# Designing a minibinder against archaemetzincin

A glutamate nestled among histidines marks the active site of archaemetzincin, a zinc metalloprotease, here from Methanomicrobiales. Every structure and outcome below is computed, with no affinity measured, so whether any design really binds is unknown.

Target sequence: MSIILIPIGKVNPADITMLEEPLEAVFSRAVVTGKRIALPAAARNAARNQYDAEVMLEFLSLSGETAGYDRVLGVTDVDLYLPGMNFVFGLAGRRNAVISLHRLRQSFYGLPEDTEVFRRRAVVEAVHELGHTFGLSHCEDPRCVMHFSNTIAETDRKGPAFWTVCHPRVKTGEAGRR

Starting binder, 69 residues: QYVVDVIRRADVRVDVSLDELPDGYVRVSVDLTRNGLTAHQIEVVRVRGEYVNVIIGPDVQIIVRRARR

Structure prediction before any mutation:
């Protein structure tokens, strides 16, 4: 049982391959990088200078490259949105998910680039979206990336490098079952 | 010290996680689920007074406010 990473559009290969080892560790599955697919023109919203994440996910789901893999994560470097949201870092469906690296770089915010911060953010976002494909919605550990609360958990001053993740005990995992 | 209130359309589910940062900043992580799809966004806001409105989009607003005693 394995996870495939699919680059969507122009993405630095190093920014994809850096996800393999951390995701293998978190999900206890082999992670491979597949063949890049083109950005779907139908997802482009020129007025927003963004791509519709749902259209992106549908395009990914129709790719033949994904056959035979337990989960699929599309990785793109363009900015994503959904109707009703100003932007999204990612979108998770039943078996497939997509993430955008666009807003995870310090340079997006006009700050000096920080490779370690970027890597941590990308891993966290990938884990978050893939977690949803395994049916994870909540984690009781307040430091876990899957933790959700209407209240602030106790402050953790370790910042965005907090990688405590509730490891899914999903044996086969099924999207949409919940 | 902070709590959230969510104002949303009935057909969406919103889950929020807060993380307190230095200098009065709060990182607000939001999952929005509709039609079996879950989208994720993070906003960083500063709560200068009693509350701040975090506008995720036209159909979802999040209010981050200080907890009452």
């Amino acid at each position: 049982m394995s996870i495939i990473l699919i680059p969507i559009g122009k993405v630095n290969p190093a920014d994809i391959t850096m996800l393999e080892e951390p995701l293998e560790a978190v999900f206890s599955r082999a992670v491979v990088t597949g063949k890049r697919i083109a950005l779907p023109a139908a997802a482009r919203n020129a007025a927003r200078n963004q791509y519709d994440a749902e259209v992106m996910l549908e395009f990914l789901s129709l790719s033949g490259e994904t056959a035979g893999y337990d989960r699929v994560l599309g990785v793109t470097d363009v900015d994503l949105y959904l109707p009703g949201m100003n932007f999204v870092f990612g979108l998770a469906g039943r078996r497939n998910a997509v993430i955008s690296l666009h807003r995870l770089r310090q340079s997006f915010y006009g700050l000096p680039e920080d490779t370690e911060v970027f890597r941590r953010r990308a891993v966290v976002e990938a884990v978050h979206e893939l977690g949803h494909t395994f049916g994870l919605s909540h984690c009781e550990d307040p430091r876990c990336v899957m933790h959700f609360s209407n209240t602030i958990a106790e402050t953790d001053r370790k910042g965005p490098a907090f990688w405590t993740v509730c490891h899914p005990r999903v044996k086969t995992g099924e999207a949409g079952r919940r | 010290q902070y709590v959230v209130d969510v104002i949303r359309r009935a057909d969406v589910r919103v889950d929020v996680s807060l993380d307190e940062l230095p200098d009065g900043y709060v990182r607000v992580s939001v999952d929005l689920t509709r039609n079996g799809l879950t989208a994720h966004q993070i906003e960083v806001v500063r709560v200068r007074g009693e509350y701040v409105n975090v506008i995720i989009g036209p159909d979802v607003q999040i209010i981050v406010r200080r907890a009452r005693r």

The binder's fourth strand pairs with the target's Phe89, Gly90 and Ala92, and its fifth with the target's Asn86. Binder Asp31 hydrogen-bonds to the target's His128 and His132, which flank Glu129. All mutations are in the binder, and each variant is made from, and compared with, the best design so far.

## The face near the target's Phe148

Do D15E and S17L impair binding? Prediction: no, they improve it, and both are carried forward. Binder Ser17 only grazes the target's His147 and Phe148, whereas leucine packs against Phe148. Position 15 stays marginal. Covering an aromatic ring with a nonpolar side chain plausibly helps, though neither mutation is tested alone.

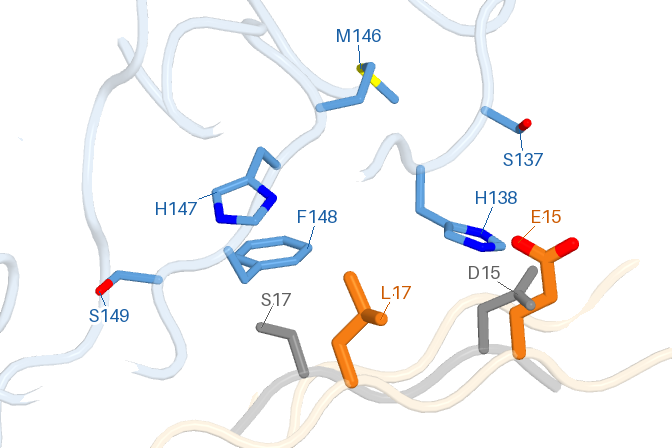
S17L and D15E near the target's His138 and Phe148, with old side chains gray, new ones orange and target residues blue. Only one of the repeated predictions is pictured each time, with dashes for its possible hydrogen bonds; some don't hold up in repeat predictions, and the text doesn't count them.

Can L17H, L21I, R27M and S29V be regarded as beneficial? Prediction: no, they are detrimental. Binder residue 17 trades the target's Phe148 for His138. Residue 27 loses its hydrogen bond to the target's Thr164 and its packing on Phe162. Binder Ile21 and Met27 reach the target's Ile152, and Val29 keeps Phe148, but this apparently does not compensate.

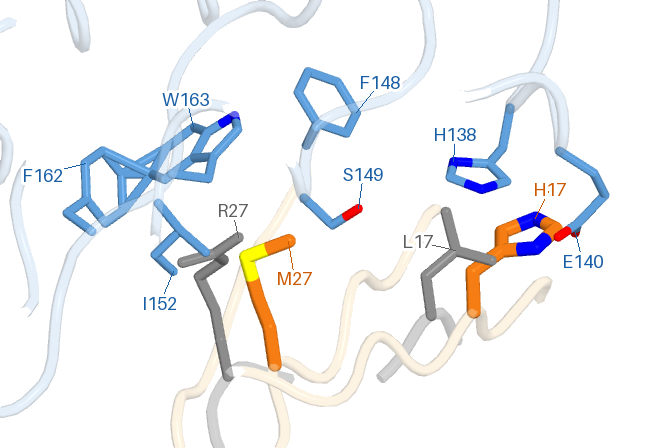
R27M and L17H with the target's His138, Phe148, Ile152, Phe162 and Trp163.

## The target's loop from Gly84 to Phe87

Does I56L weaken the interaction? Prediction: no, the interaction tightens, and the mutation stays. Binder Leu56 gives up packing on the target's Met85 but keeps the backbone pairing with Asn86. The pose shifts, and binder Asp59 gains backbone bonding to the target's Gly84. Moving the side-chain branch away from the backbone may let the strand settle better along this loop.

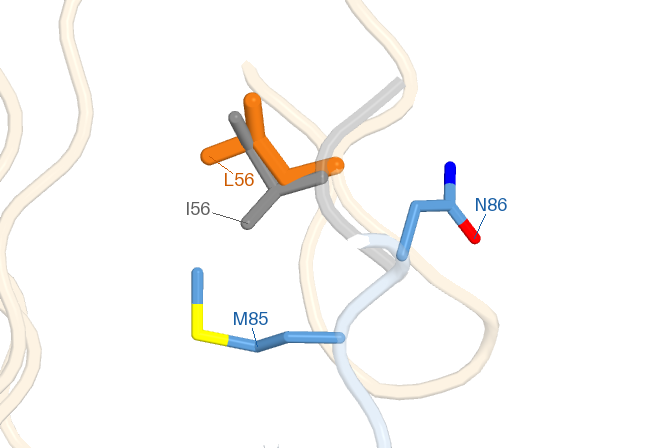
I56L beside the target's Met85 and Asn86.

Do E15D, Y25R and Q41L impair binding? Prediction: no, binding improves, and all are kept, restoring the original Asp15. Binder Leu41 cannot make glutamine's hydrogen bond to the target's Phe87 backbone, but still packs on that residue. Position 25 has no steady contact. As the pose shifts, binder Val60 reaches the target's Met85, and binder Asp19 no longer sits close to the like-charged target Glu154. Either change might contribute.

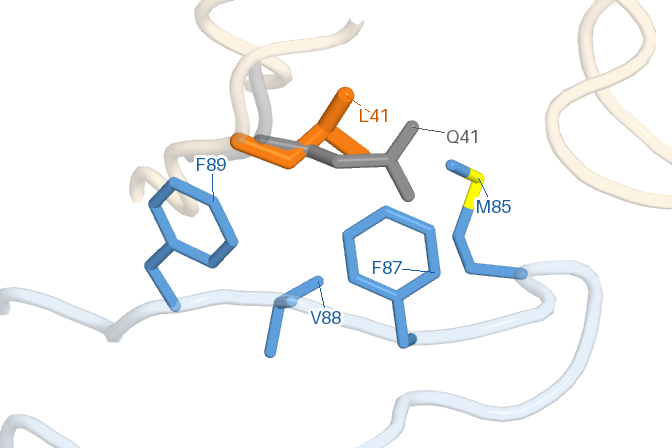
Q41L with the target's Met85, Phe87, Val88 and Phe89.

## The flanks of the paired strands

Can L17V and D19L be considered beneficial? Prediction: no, they are inconsequential, and are not kept. Binder residue 17 loses its packing on the target's His138, residue 19 loses a faint touch on Phe148, and the pose moves. Those contacts seem dispensable in this design.

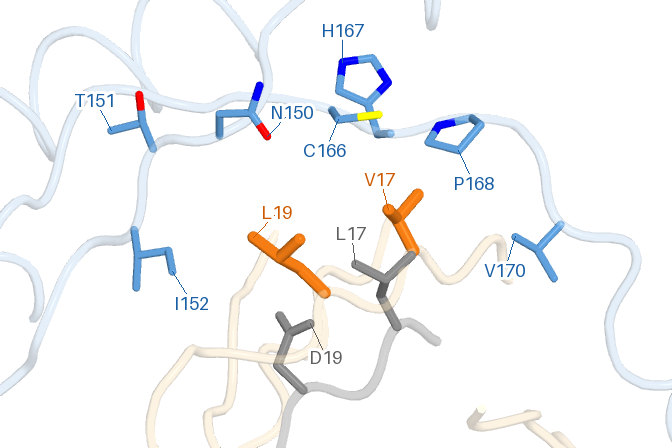
L17V and D19L, shown with the target's Asn150, Thr151 and Ile152.

Does L37I weaken the interaction? Prediction: yes, greatly. Binder Leu37 packs against the target's Glu54 and Leu91; isoleucine retains only Leu91, and the pose shifts. The two side chains are equally large and both nonpolar, so shape is the likely issue: leucine branches farther out, where it can span both partners.

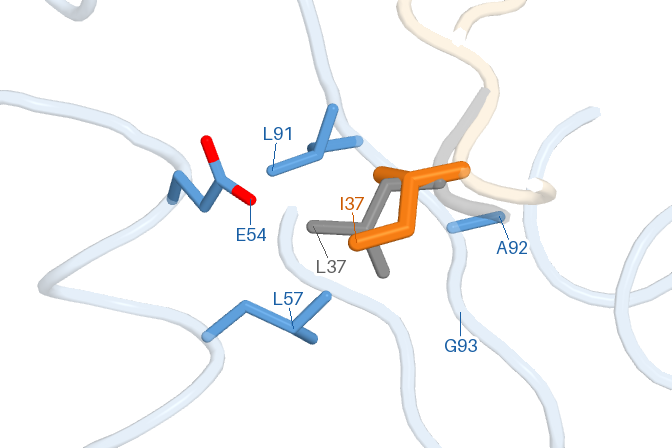
L37I among the target's Glu54, Leu57 and Leu91.

Do D19G and R27Q impair binding? Prediction: no, binding is left intact, and the best design so far stands. Binder Gly19 has no steady contact. Residue 27 exchanges packing on the target's Phe148 for a hydrogen bond to Thr151, perhaps an even trade.

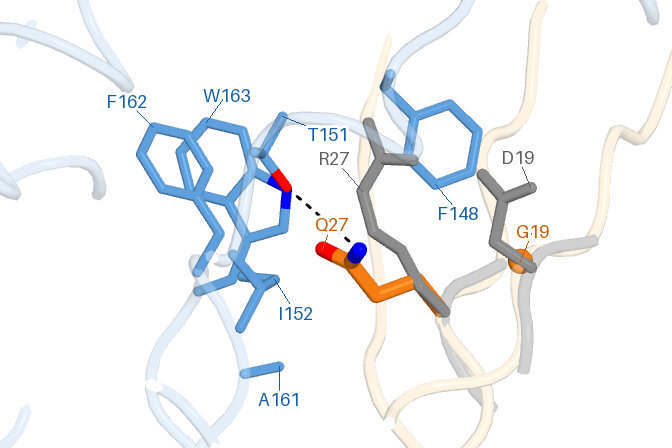
R27Q and D19G near the target's Phe148 and Thr151, with the old binder laid onto the new pose.

Are L21Y and P22T beneficial? Prediction: no, they make little difference and are set aside. Neither original residue has a steady contact. The larger binder Tyr21 reaches the target's Glu154, while Thr22 stays clear. An added contact at the rim need not count for much.

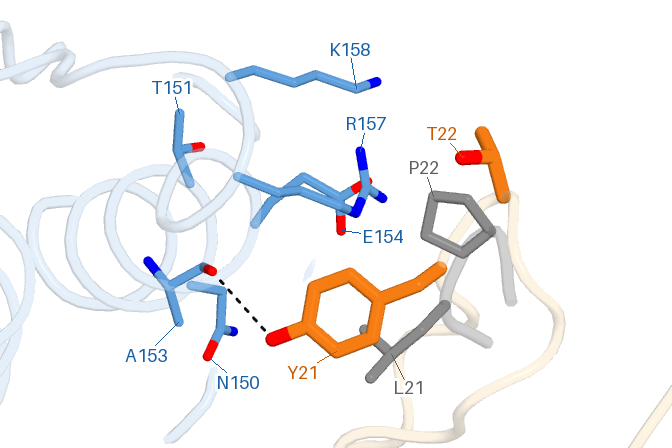
L21Y and P22T near the target's Glu154, Arg157 and Lys158.

Do D15N and R27L weaken the interaction? Prediction: no, it is essentially unaffected, and neither is adopted. Binder Asn15 sits more closely against the target's His138, and binder Asp19 gains a hydrogen bond to the target's Ser149. Binder Leu27 merely brushes Phe148, where arginine packs. Again, arginine appears replaceable here.

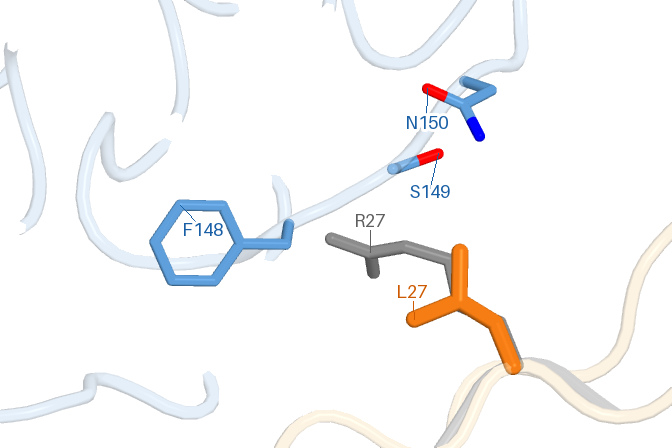
R27L beside the target's Phe148, Ser149 and Asn150.

## The histidine cluster and the central strand

Do R25Q, V30A, D31E and G57L impair binding? Prediction: yes, severely, and the binder can no longer be placed reliably. Beforehand, binder Asp31 hydrogen-bonds to the target's His128, His132 and His138, while binder Gly57 skims the target's Gly84 to Asn86. A longer acid might miss the histidines, or leucine might crowd the loop. Positions 25 and 30 have no steady contacts to lose, but could affect the fold. The cause remains open.

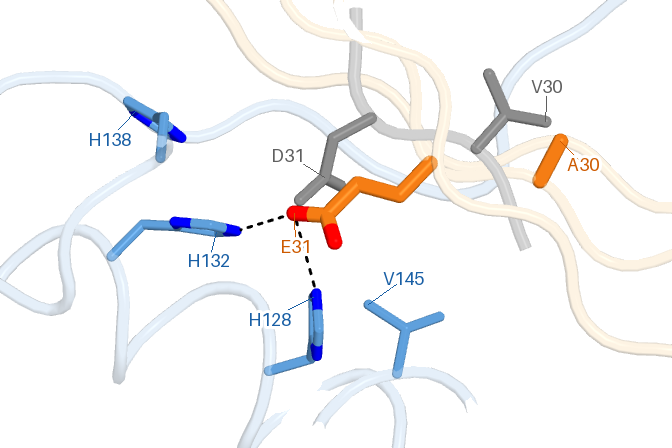
D31E and V30A near the target's His128, His132 and His138.

Can S29Y, T38I, P58L and V60Y be regarded as beneficial? Prediction: no, they are strongly detrimental. Binder Ile38 keeps threonine's contacts with the target's Ala92 and His132. Binder Tyr29 reaches the target's Asn150, and Leu58 and Tyr60 lie against Gly84. However, the pose shifts, and binder Ile55 and Leu56 lose backbone hydrogen bonds to the target's Asn86. The added bulk may pull that pairing out of alignment.

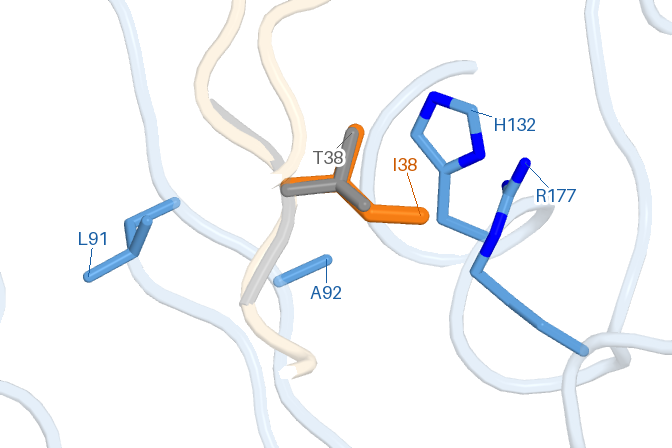
T38I with the target's Leu91, Ala92 and His132.

Do P22A, L41I and E43D weaken the interaction? Prediction: yes, they weaken it. Binder Ile41 keeps the target's Phe87 and adds Val88, but shortening residue 43 removes its own packing on Phe87. Binder Leu56 also loses a backbone bond to the target's Asn86, while position 22 stays out of contact. The losses may outweigh the gain.

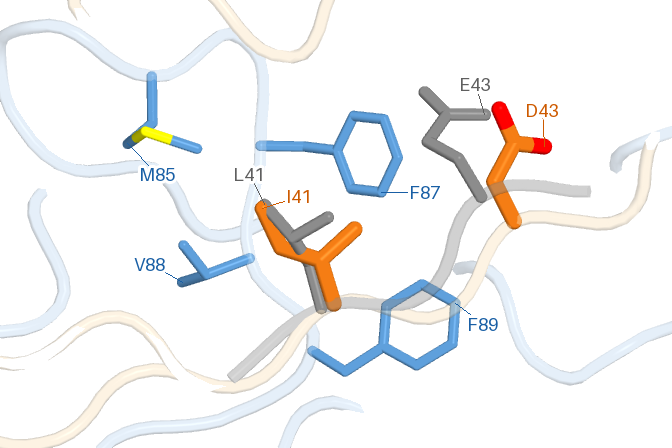
L41I and E43D beside the target's Phe87 and Val88.

Do H40N, I42F, L56H and V60Q impair binding? Prediction: yes, heavily. Binder Asn40 preserves the backbone pairing but loses histidine's hydrogen bond to the target's Glu125. Binder Phe42 still meets the target's Phe89. In the shifted pose, binder residues 55 and 56 lose their bonds to the target's Asn86, and Gln60 swaps packing on Met85 for a bond to Gly84. Both the center and the loop are disturbed, so either could be responsible.

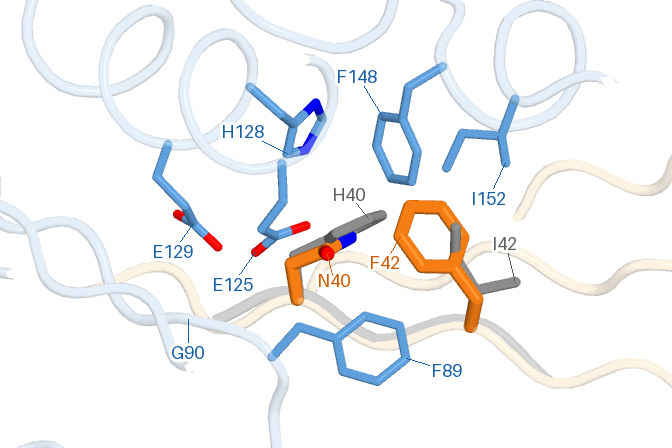
H40N and I42F with the target's Phe89, Glu125 and His128.

Are L21F, R34P and L37A beneficial? Prediction: no, they are very detrimental. Binder Phe21 and Pro34 only graze the target, although proline could strain the strand. Binder Ala37 keeps the target's Leu91 but loses Glu54, and the pose shifts. This echoes L37I, without isolating position 37.

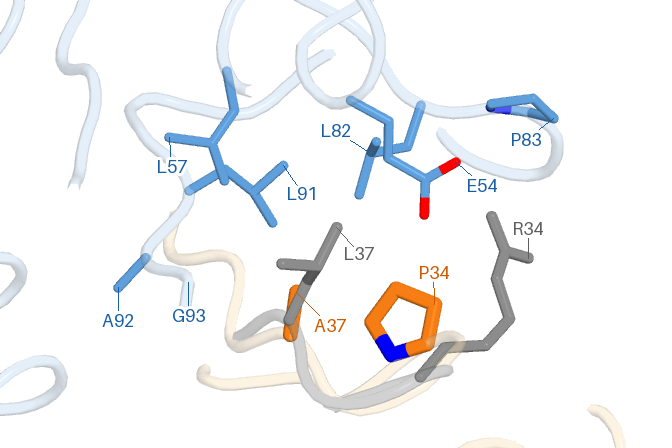
L37A and R34P near the target's Glu54, Leu82, Pro83 and Leu91.

## Around the target's His138 and Met85

Do L18H, V28L, S29D and L32V weaken the interaction? Prediction: no, it tightens, and the set is carried forward. Where serine is barely in reach, binder Asp29 hydrogen-bonds to the target's His138 and packs against it and Phe148. Binder Asp15 also gains a bond to His138, and binder Ile42 reaches the target's Ile152. Binder Val32 retains the target's Met85, while residues 18 and 28 make little or no contact. Carboxylates are good partners for histidine, so Asp29 is a plausible but unproven contributor.

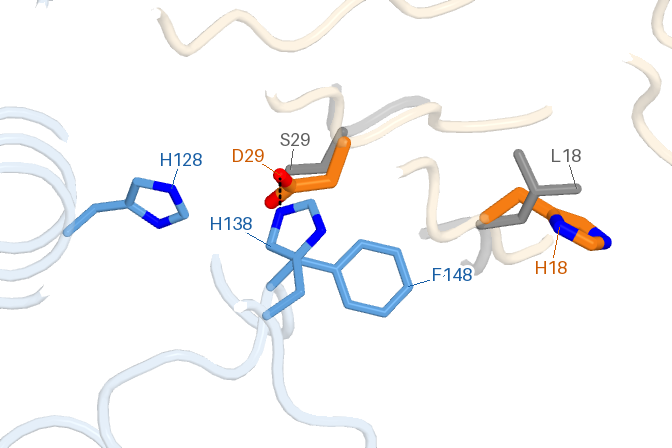
S29D and L18H with the target's His128, His138 and Phe148.

Do H18L and D59M impair binding? Prediction: no, binding is about the same, and they are not kept. Binder Leu18 loses a faint contact with the target's Phe148, and binder Asp15 loses its His138 bond. Binder Met59 adds packing on the target's Met85 and preserves the bond to Gly84, which, being made between backbones, needs no aspartate.

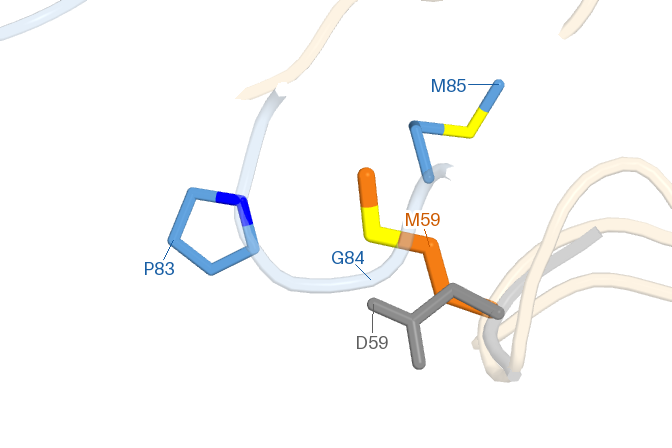
D59M beside the target's Pro83, Gly84 and Met85.

Can R25L, D29L and G36L be regarded as beneficial? Prediction: no, they are highly detrimental, leaving no trustworthy pose. Leucine cannot reproduce binder Asp29's hydrogen bond to the target's His138. Replacing binder Gly36, in a loop beside the target's Ala92 and Gly93, might also strain the turn. Position 25 has no steady contact beforehand, and no single mutation can be blamed.

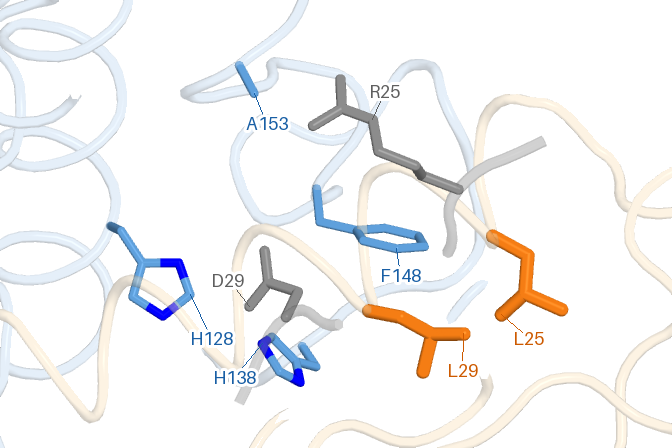
D29L and R25L with the target's His138, Phe148 and Ala153, the variant laid onto the earlier design's pose.

## What this target wants

The best design overall carries S17L, L18H, Y25R, V28L, S29D, L32V, Q41L and I56L. It is predicted to bind far better than the start, with a confidently modelled interface.

Final binder: QYVVDVIRRADVRVDVLHDELPDGRVRLDVDVTRNGLTAHLIEVVRVRGEYVNVILGPDVQIIVRRARR

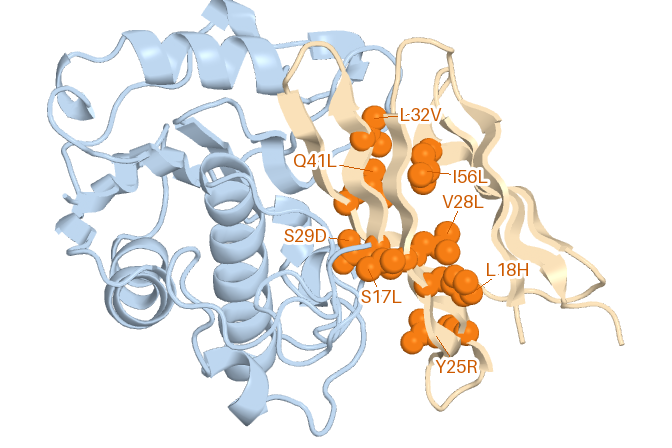
The final complex, with the target pale blue, the binder pale orange and side chains that differ from the start as orange spheres.

The predictions favor a binder anchored by backbone pairing: residues 38 and 40 with the target's Ala92, Phe89 and Gly90, residues 55 and 56 with Asn86, and residue 59 with Gly84. They favor leucine at binder positions 37 and 56, the only preferences tested singly.

On evidence from grouped mutations, they also favor aspartates at binder positions 29 and 31 facing the target's histidines, and histidine at 40 facing its Glu125. Nonpolar side chains at binder positions 32, 41 and 60 suit the target's Met85 and Phe87. Binder positions 19, 21, 22 and 27 appear more tolerant.

The predictions argue against shortening or reshaping binder Leu37, removing the polar partners of the target's histidines and Glu125, or putting bulky side chains in place of binder Gly36 and Gly57. Above all, they discourage gaining contacts at the rim at the expense of the backbone pairing.